The binder covers a largely helical surface of a Leptospira protein of the virulence activator alpha family. Charged side chains lie at one end of this surface and an asparagine-rich loop at the other, with aliphatic and aromatic residues between and alongside them.

Target sequence: MARINKTRYALLGILGQGPKNAYEIKKTIEQSIGFFWQESFGQIYPILKQLEREECLKSSKEKKSSGPESTIYKITPKGKKELKDWLEKPVEKFPYRNELLLKIFFGNHVNKEVLIRHLQDTKEEALRLTEIYENIRAFIASSENSNPNKTLCLITLDFGIASANSFLEWAKVSRDKIKNSNF

Starting binder, a helical miniprotein of 69 residues: DKELEKELKKMSTSELYDKFLESAKKSYDKEGRDIFFTVAEALILRLIAEDNFPMAMGLINAIPFMRNQ

Backbone model:
Amino acid sequence: MARINKTRYALLGILGQGPKNAYEIKKTIEQSIGFFWQESFGQIYPILKQLEREECLKSSKEKKSSGPESTIYKITPKGKKELKDWLEKPVEKFPYRNELLLKIFFGNHVNKEVLIRHLQDTKEEALRLTEIYENIRAFIASSENSNPNKTLCLITLDFGIASANSFLEWAKVSRDKIKNSNF
Amino acid sequence: DKELEKELKKMSTSELYDKFLESAKKSYDKEGRDIFFTVAEALILRLIAEDNFPMAMGLINAIPFMRNQ
Repeated sequence: MARINKTRYALLGILGQGPKNAYEIKKTIEQSIGFFWQESFGQIYPILKQLEREECLKSSKEKKSSGPESTIYKITPKGKKELKDWLEKPVEKFPYRNELLLKIFFGNHVNKEVLIRHLQDTKEEALRLTEIYENIRAFIASSENSNPNKTLCLITLDFGIASANSFLEWAKVSRDKIKNSNF
Repeated sequence: DKELEKELKKMSTSELYDKFLESAKKSYDKEGRDIFFTVAEALILRLIAEDNFPMAMGLINAIPFMRNQ
């Protein structure tokens, strides 16, 4: 079964923030979405052209006092509707992959101190992440900010904190189990 | 550390972002990872102070997975 490429919705979402040229769109992807969203962003130009043909965005020439002329893309009402419709659809599940769990699955092939080291590394990373996320959360909480994205940012932080704390507790318990085991 | 934090406060947002990318490339060992996290925190706080929540959210989601191998 063919899956719909989600890059089109990322592009629509970025253009929902305001008109941008292709360089600015690619930079936005590289600086944020591309770090955590596992899709190919290598060929945004064909997708931009397809979205223009579908009337989900339109282009115009940017007038500059200096430098090369560039194409500016702007989301249309049709493009906003398509983005909204996609955001309203149920979240599609995607494959879960965890290399640490894979190494634990095959853990009887190594000295248990190897698994203890991996769990210690996981614990240390989780502690550092929790510290960072809590500091950022405290900064947001201390501000009088009315930006509508503030709540979404707090939800994002809460996910990171919950995930890091879960890994922290799991790593502690698992290390104790390995230490107390006969393998 | 306190010296790095002082240096980061003097940087523009663009300089902080460049430092963030540089620190990610150098995050081989524990010291490099510490520097990366310190710079990442500074950048995310700067973006939030500038009302750039979309970019801040992207980075918050990304930093657990950004390692140089």

All structures and binding outcomes described here come from computation rather than measurement. Each trial makes substitutions in the parent, the best binder design up to that point, and is compared with it.

## Trial 1: Asp34 and Phe37

The pair p.Asp34Glu and p.Phe37Leu is predicted to be advantageous. Asp34 scarcely reaches target Arg128, whereas glutamate, one methylene longer, lies against it and forms a salt bridge. Leu37 keeps the phenylalanine's contacts with target Arg128 and Ile132 but gives up Glu125 and Leu129. Binder Lys30 also gains salt bridges to target Asp121 and Glu124. Better charge pairing plausibly explains the gain, though neither substitution is tested alone. Both enter the parent.

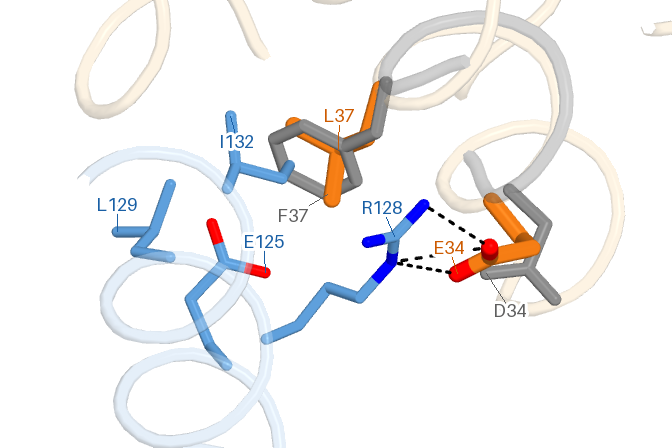
Substitutions p.Asp34Glu and p.Phe37Leu, with old side chains in gray, new ones in orange, and target Glu125, Arg128, Leu129 and Ile132 in blue. Throughout, dashed lines are the polar contacts of just the one model drawn; the description keeps to bonds found in a majority of the models.

## Trial 2: Tyr17 and Phe53

Together, p.Tyr17Val and p.Phe53Thr are predicted to be severely damaging. In the parent, Tyr17 rests on target Phe35, and Phe53 nestles among target Asn145, Asn147, Asn149, Lys150 and Cys153. The variant cannot be placed reliably on the target, so it is only an inference that the smaller side chains leave these sites underfilled.

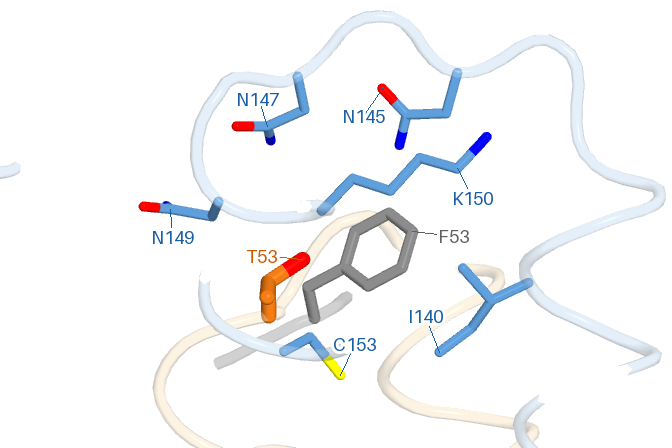
The site of p.Phe53Thr, with target Ile140, Asn149, Lys150 and Cys153.

## Trial 3: Glu34 and Met57

Combining p.Glu34Ala with p.Met57Tyr is predicted to be strongly damaging. Alanine forfeits the salt bridge to target Arg128. Tyr57 keeps target Leu152 but exchanges Asn149 and Cys153 for Phe36 and Thr156, while binder Leu21 leaves target Phe35. The missing charge, the rigid ring replacing a flexible chain, or both may be responsible.

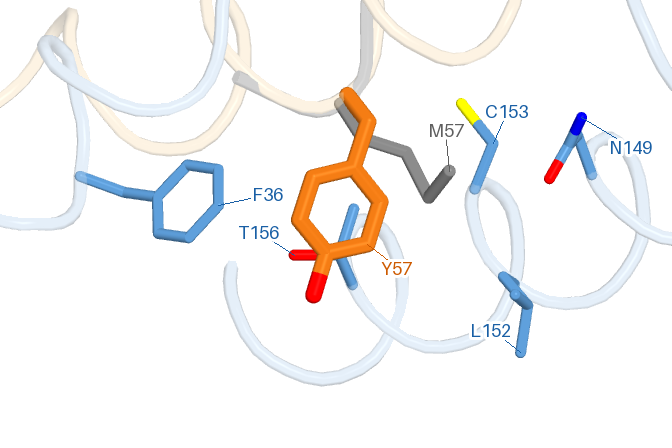
Substitution p.Met57Tyr among target Phe36, Asn149, Leu152, Cys153 and Thr156.

## Trial 4: Tyr17 and Leu37

Substitutions p.Tyr17Asn and p.Leu37Trp are predicted to be tolerated, with little net change. Asn17 loses the tyrosine's contact with target Phe35, while Trp37 extends the leucine's footprint to target Glu125 and Leu129. Binder Lys30 loses its bridge to target Asp121, and binder Thr38 its hydrogen bond to target Arg128. Gains and losses may cancel, and the parent stands.

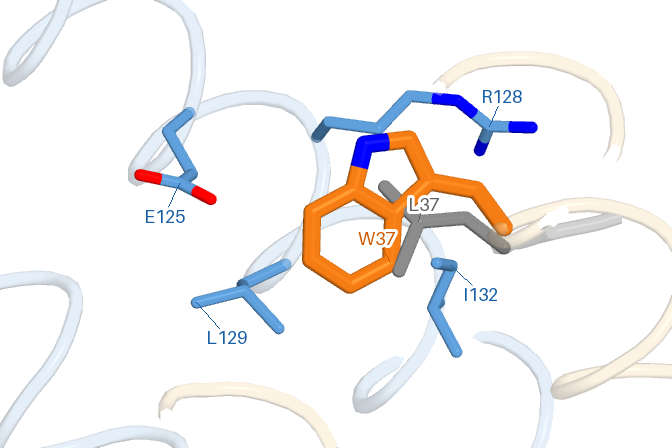
Substitution p.Leu37Trp beside target Glu125, Arg128, Leu129 and Ile132.

## Trial 5: Ile44 and Pro54

With p.Ile44Tyr and p.Pro54Ser, the predicted effect is severely damaging. Tyr44 retains target Ile136 and adds Cys153, and Ser54 hydrogen-bonds to target Asn149, which proline only grazes. Distant contacts shift too: binder Phe65 and Met66 meet target Phe167, while binder Tyr17 and Leu37 leave target Phe35 and Arg128, respectively. This suggests that the bulky ring, or the loss of proline's rigidity, changes how the binder sits.

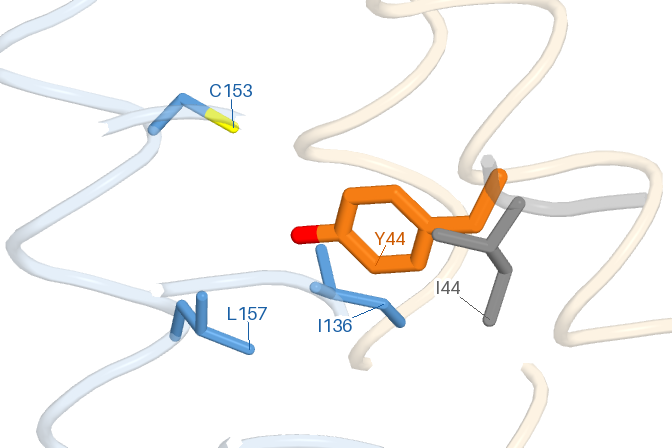
Substitution p.Ile44Tyr with target Ile136, Cys153 and Leu157.

## Trial 6: Thr38 and Phe53

Introducing two acids, p.Thr38Glu and p.Phe53Asp, is predicted to be highly damaging. Glu38 loses the threonine's hydrogen bond to target Arg128. Asp53 forms a salt bridge with target Lys150, as does binder Asp51, but the ring's contacts with target Asn145, Asn147 and Cys153 disappear. New ion pairs seem a poor exchange for aromatic packing here, although Glu38 may share the blame.

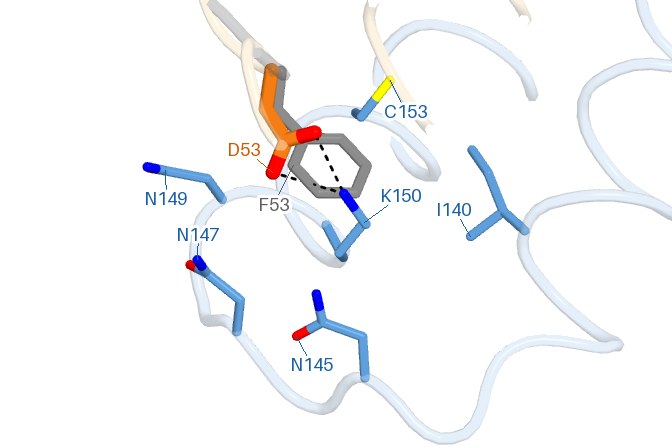
Substitution p.Phe53Asp near target Asn145, Asn147, Lys150 and Cys153.

## Trial 7: Tyr17 and Ile44

The combination of p.Tyr17Lys and p.Ile44Phe is predicted to be damaging. Lys17 gives up target Phe35 and only brushes Gln31. Phe44 reaches beyond target Ile136 to Tyr133 and Leu157, but hydrogen bonds to target Arg128 and Asn147 are lost. As with tyrosine, a ring at binder position 44 may add local contacts at the expense of the wider fit.

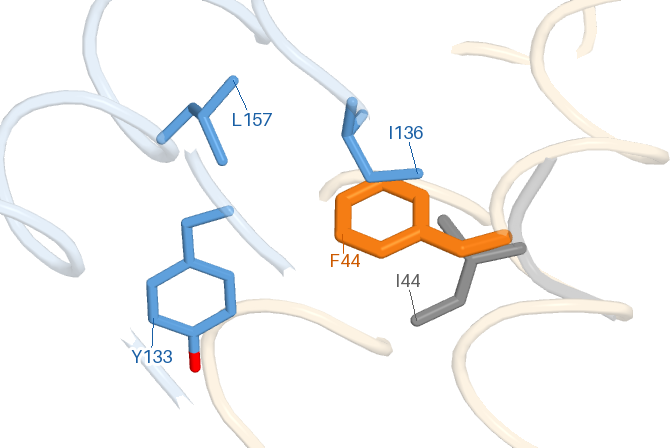
Substitution p.Ile44Phe with target Tyr133, Ile136 and Leu157.

## Trial 8: Met55 and Asn61

Together, p.Met55Arg and p.Asn61Ile are predicted to be advantageous. Arg55 lies against target Gln31, as methionine does. Ile61 keeps the asparagine's contact with target Phe36 and adds Thr156. A nonpolar side chain should suit that aromatic ring and threonine methyl group better than an amide, which is costly to strip of water, but arginine may contribute too. Both substitutions are carried forward.

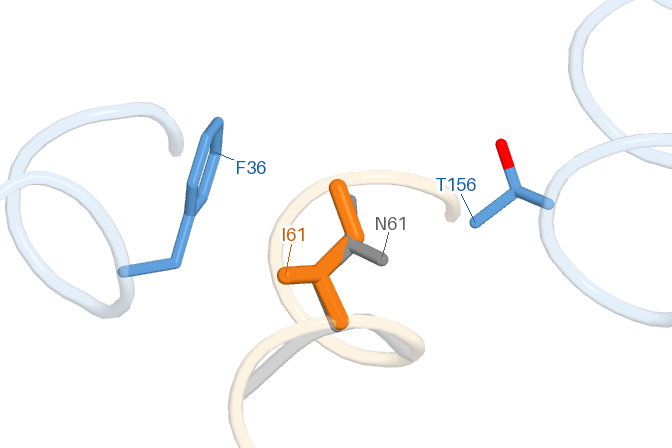
Substitution p.Asn61Ile beside target Phe36 and Thr156.

## Trial 9: Arg33 and Ile61

For p.Arg33Gln with p.Ile61Val, the prediction is strongly damaging. Neutral Gln33 loses the salt bridge to target Glu125, and binder Lys30 loses its bridges to target Asp121 and Glu124. Valine, one carbon smaller than isoleucine, still touches target Phe36 but no longer Thr156. Both charge pairing and packing probably suffer.

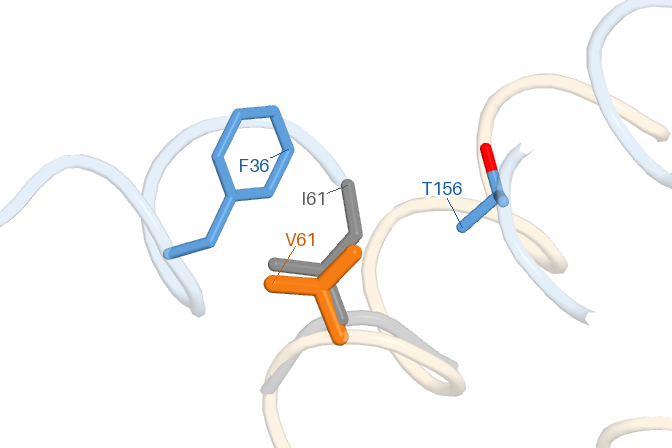
Substitution p.Ile61Val beside target Phe36 and Thr156.

## Trial 10: Tyr17 and Phe53

The pair p.Tyr17Lys and p.Phe53Trp is predicted to be severely damaging. Trp53 keeps the phenylalanine's partners and adds target Ile140. However, target Phe35 loses contact with binder positions 17 and 21, and target Phe139 with binder Ala49. The penalty may arise from these losses, though the contacts do not clearly explain its size.

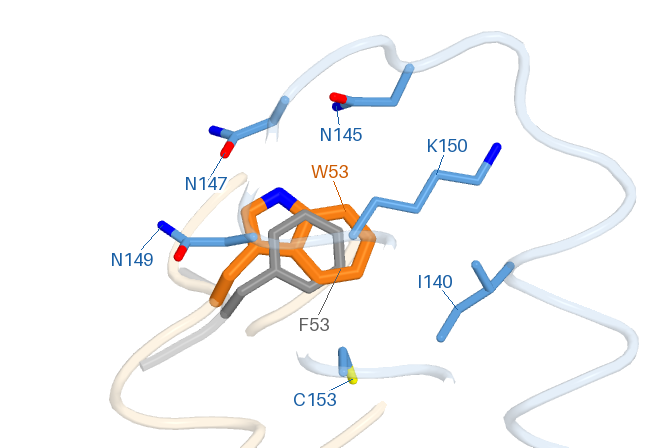
Substitution p.Phe53Trp among target Ile140, Asn145, Lys150 and Cys153.

## Trial 11: Phe20 and Ile48

Enlarging two side chains through p.Phe20Trp and p.Ile48Phe is predicted to be highly damaging. The parent sets Phe20 against target Phe35, and Ile48 against target Phe139 and Ile140. No dependable model of the variant complex emerges, so crowding at either site remains a conjecture.

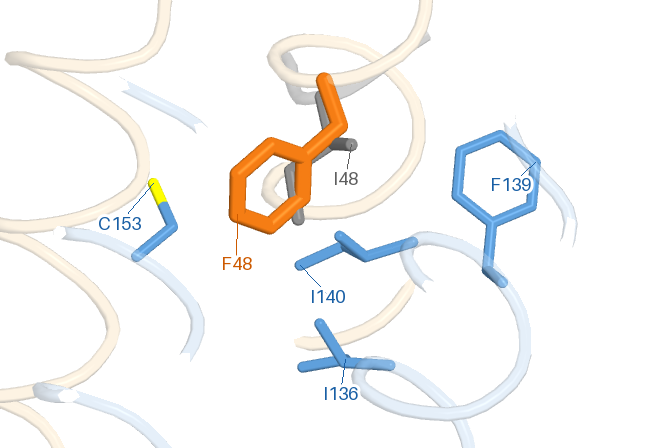
The site of p.Ile48Phe, with target Ile136, Phe139, Ile140 and Cys153.

## Trial 12: Phe53 and Pro54

Combining p.Phe53Trp with p.Pro54Leu is predicted to be advantageous. Trp53 gains target Ile140 and gives up Asn145, while Leu54 reaches target Gln17, which proline does not. Binder Tyr17 trades target Phe35 for a hydrogen bond to the Gln31 backbone, and binder Arg55 gains one to target Thr28. Since trial 10 contains the same tryptophan, the opposite outcomes point to the accompanying substitutions. Trp53 and Leu54 both join the parent.

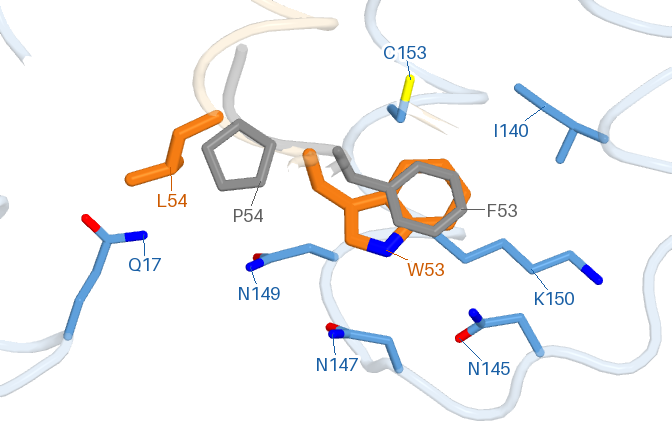
Substitutions p.Phe53Trp and p.Pro54Leu with target Gln17, Ile140, Asn149, Lys150 and Cys153.

## Trial 13: Leu45 and Ile63

The isomer exchanges p.Leu45Ile and p.Ile63Leu are predicted to be tolerated. Ile45 keeps target Phe139 but loses Ile136, and Leu63 keeps target Leu129 but loses Tyr133. Binder Glu41 gains packing against target Asn135. Preserving size and hydrophobicity appears sufficient, but with no clear benefit the parent is retained.

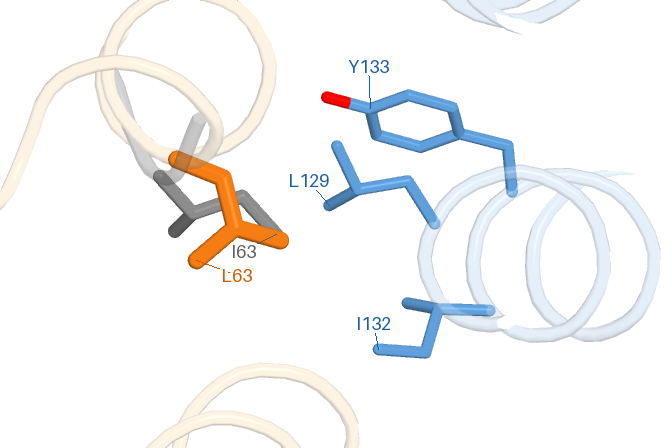
Substitution p.Ile63Leu near target Leu129, Ile132 and Tyr133.

## Trial 14: Asp1 and Ile63

Pairing p.Asp1Ser with p.Ile63Leu is predicted to be tolerated, and essentially neutral. The binder's first residue has no lasting contact with the target in either form. Leu63 again lets go of target Tyr133, suggesting that this particular contact is dispensable. Neither substitution is kept.

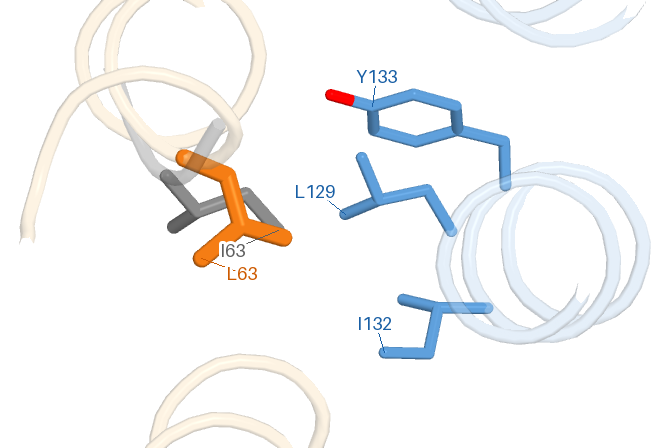
Target Leu129, Ile132 and Tyr133 around p.Ile63Leu.

## Trial 15: Leu21 and Leu37

With p.Leu21Phe and p.Leu37Val, the predicted effect is damaging. Both positions keep their partners: target Phe35 for Phe21, and target Arg128 and Ile132 for Val37. The losses fall elsewhere, as binder Ala62, Ile63 and Arg67 part from target Phe36, Tyr133 and Glu125, respectively. Altered side-chain shapes may displace the binder's C-terminal end.

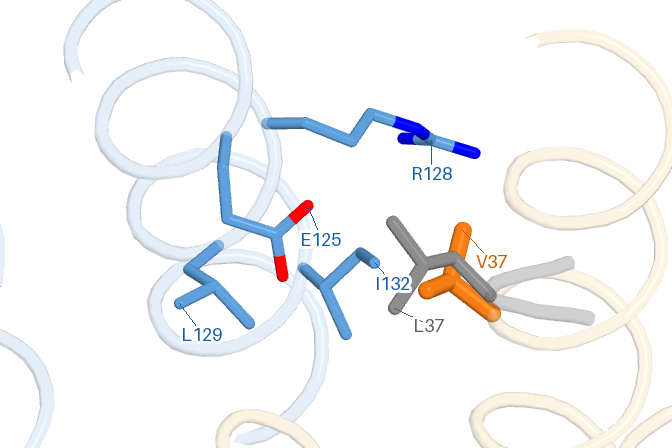
Substitution p.Leu37Val beside target Glu125, Arg128, Leu129 and Ile132.

## Trial 16: Leu45 and Asn52

Substitutions p.Leu45Ile and p.Asn52Asp are predicted to be tolerated, making no appreciable difference. Ile45 again holds target Phe139 without Ile136, and neither residue at binder position 52 engages the target steadily. Binder Asp51 loses its hydrogen bond to target Asn147, apparently at little cost. The parent is unchanged.

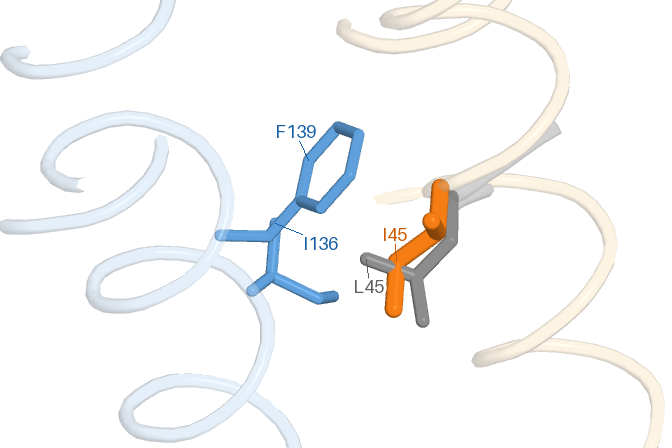
Substitution p.Leu45Ile with target Ile136 and Phe139.

## What the target asks of a binder

The best design comes from trial 12 and carries p.Asp34Glu, p.Phe37Leu, p.Phe53Trp, p.Pro54Leu, p.Met55Arg and p.Asn61Ile. It is predicted to be far better than the starting binder, and its interface is modelled with confidence.

Final sequence: DKELEKELKKMSTSELYDKFLESAKKSYDKEGREIFLTVAEALILRLIAEDNWLRAMGLIIAIPFMRNQ

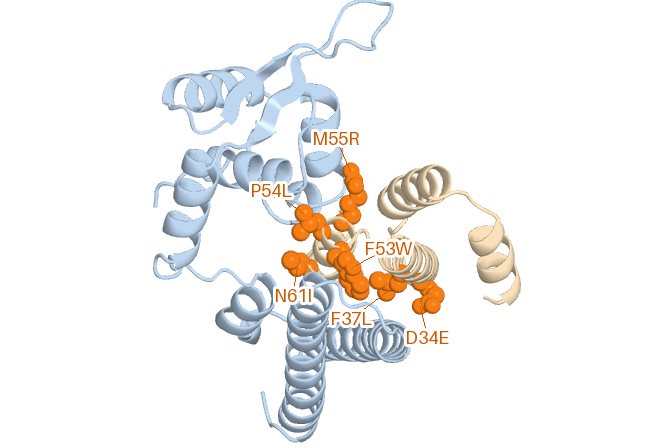
The whole final complex, with the target in pale blue, the binder in pale orange, and side chains that differ from the start as orange spheres.

The predictions favor a hydrophobic center bordered by complementary charges, although paired substitutions leave individual preferences inferred. Aliphatic binder residues at 44, 45 and 48 cover target Ile136, Phe139 and Ile140. Binder Ile60 and Ile61 span target Tyr133, Thr156, Leu157 and Phe36, while binder Phe20, Leu21 and Leu59 gather around target Phe35.

At the charged end, the favored binder offers Lys30 and Arg33 to target Glu124 and Glu125, and Glu34 to target Arg128, with leucine or tryptophan nearby at 37. At the loop end, it places an aromatic ring at 53, with tryptophan favored in the company of Leu54. Binder Tyr17 and Arg55 supply hydrogen bonds around target Gln31.

Leucine and isoleucine appear interchangeable at binder positions 45 and 63. The predictions disfavor designs with rings at 44, 48 or 57, a small polar residue at 53, lysine at 17, or no charge at 33 or 34. On this surface, an extra local contact appears worthwhile only when the rest of the interface stays seated.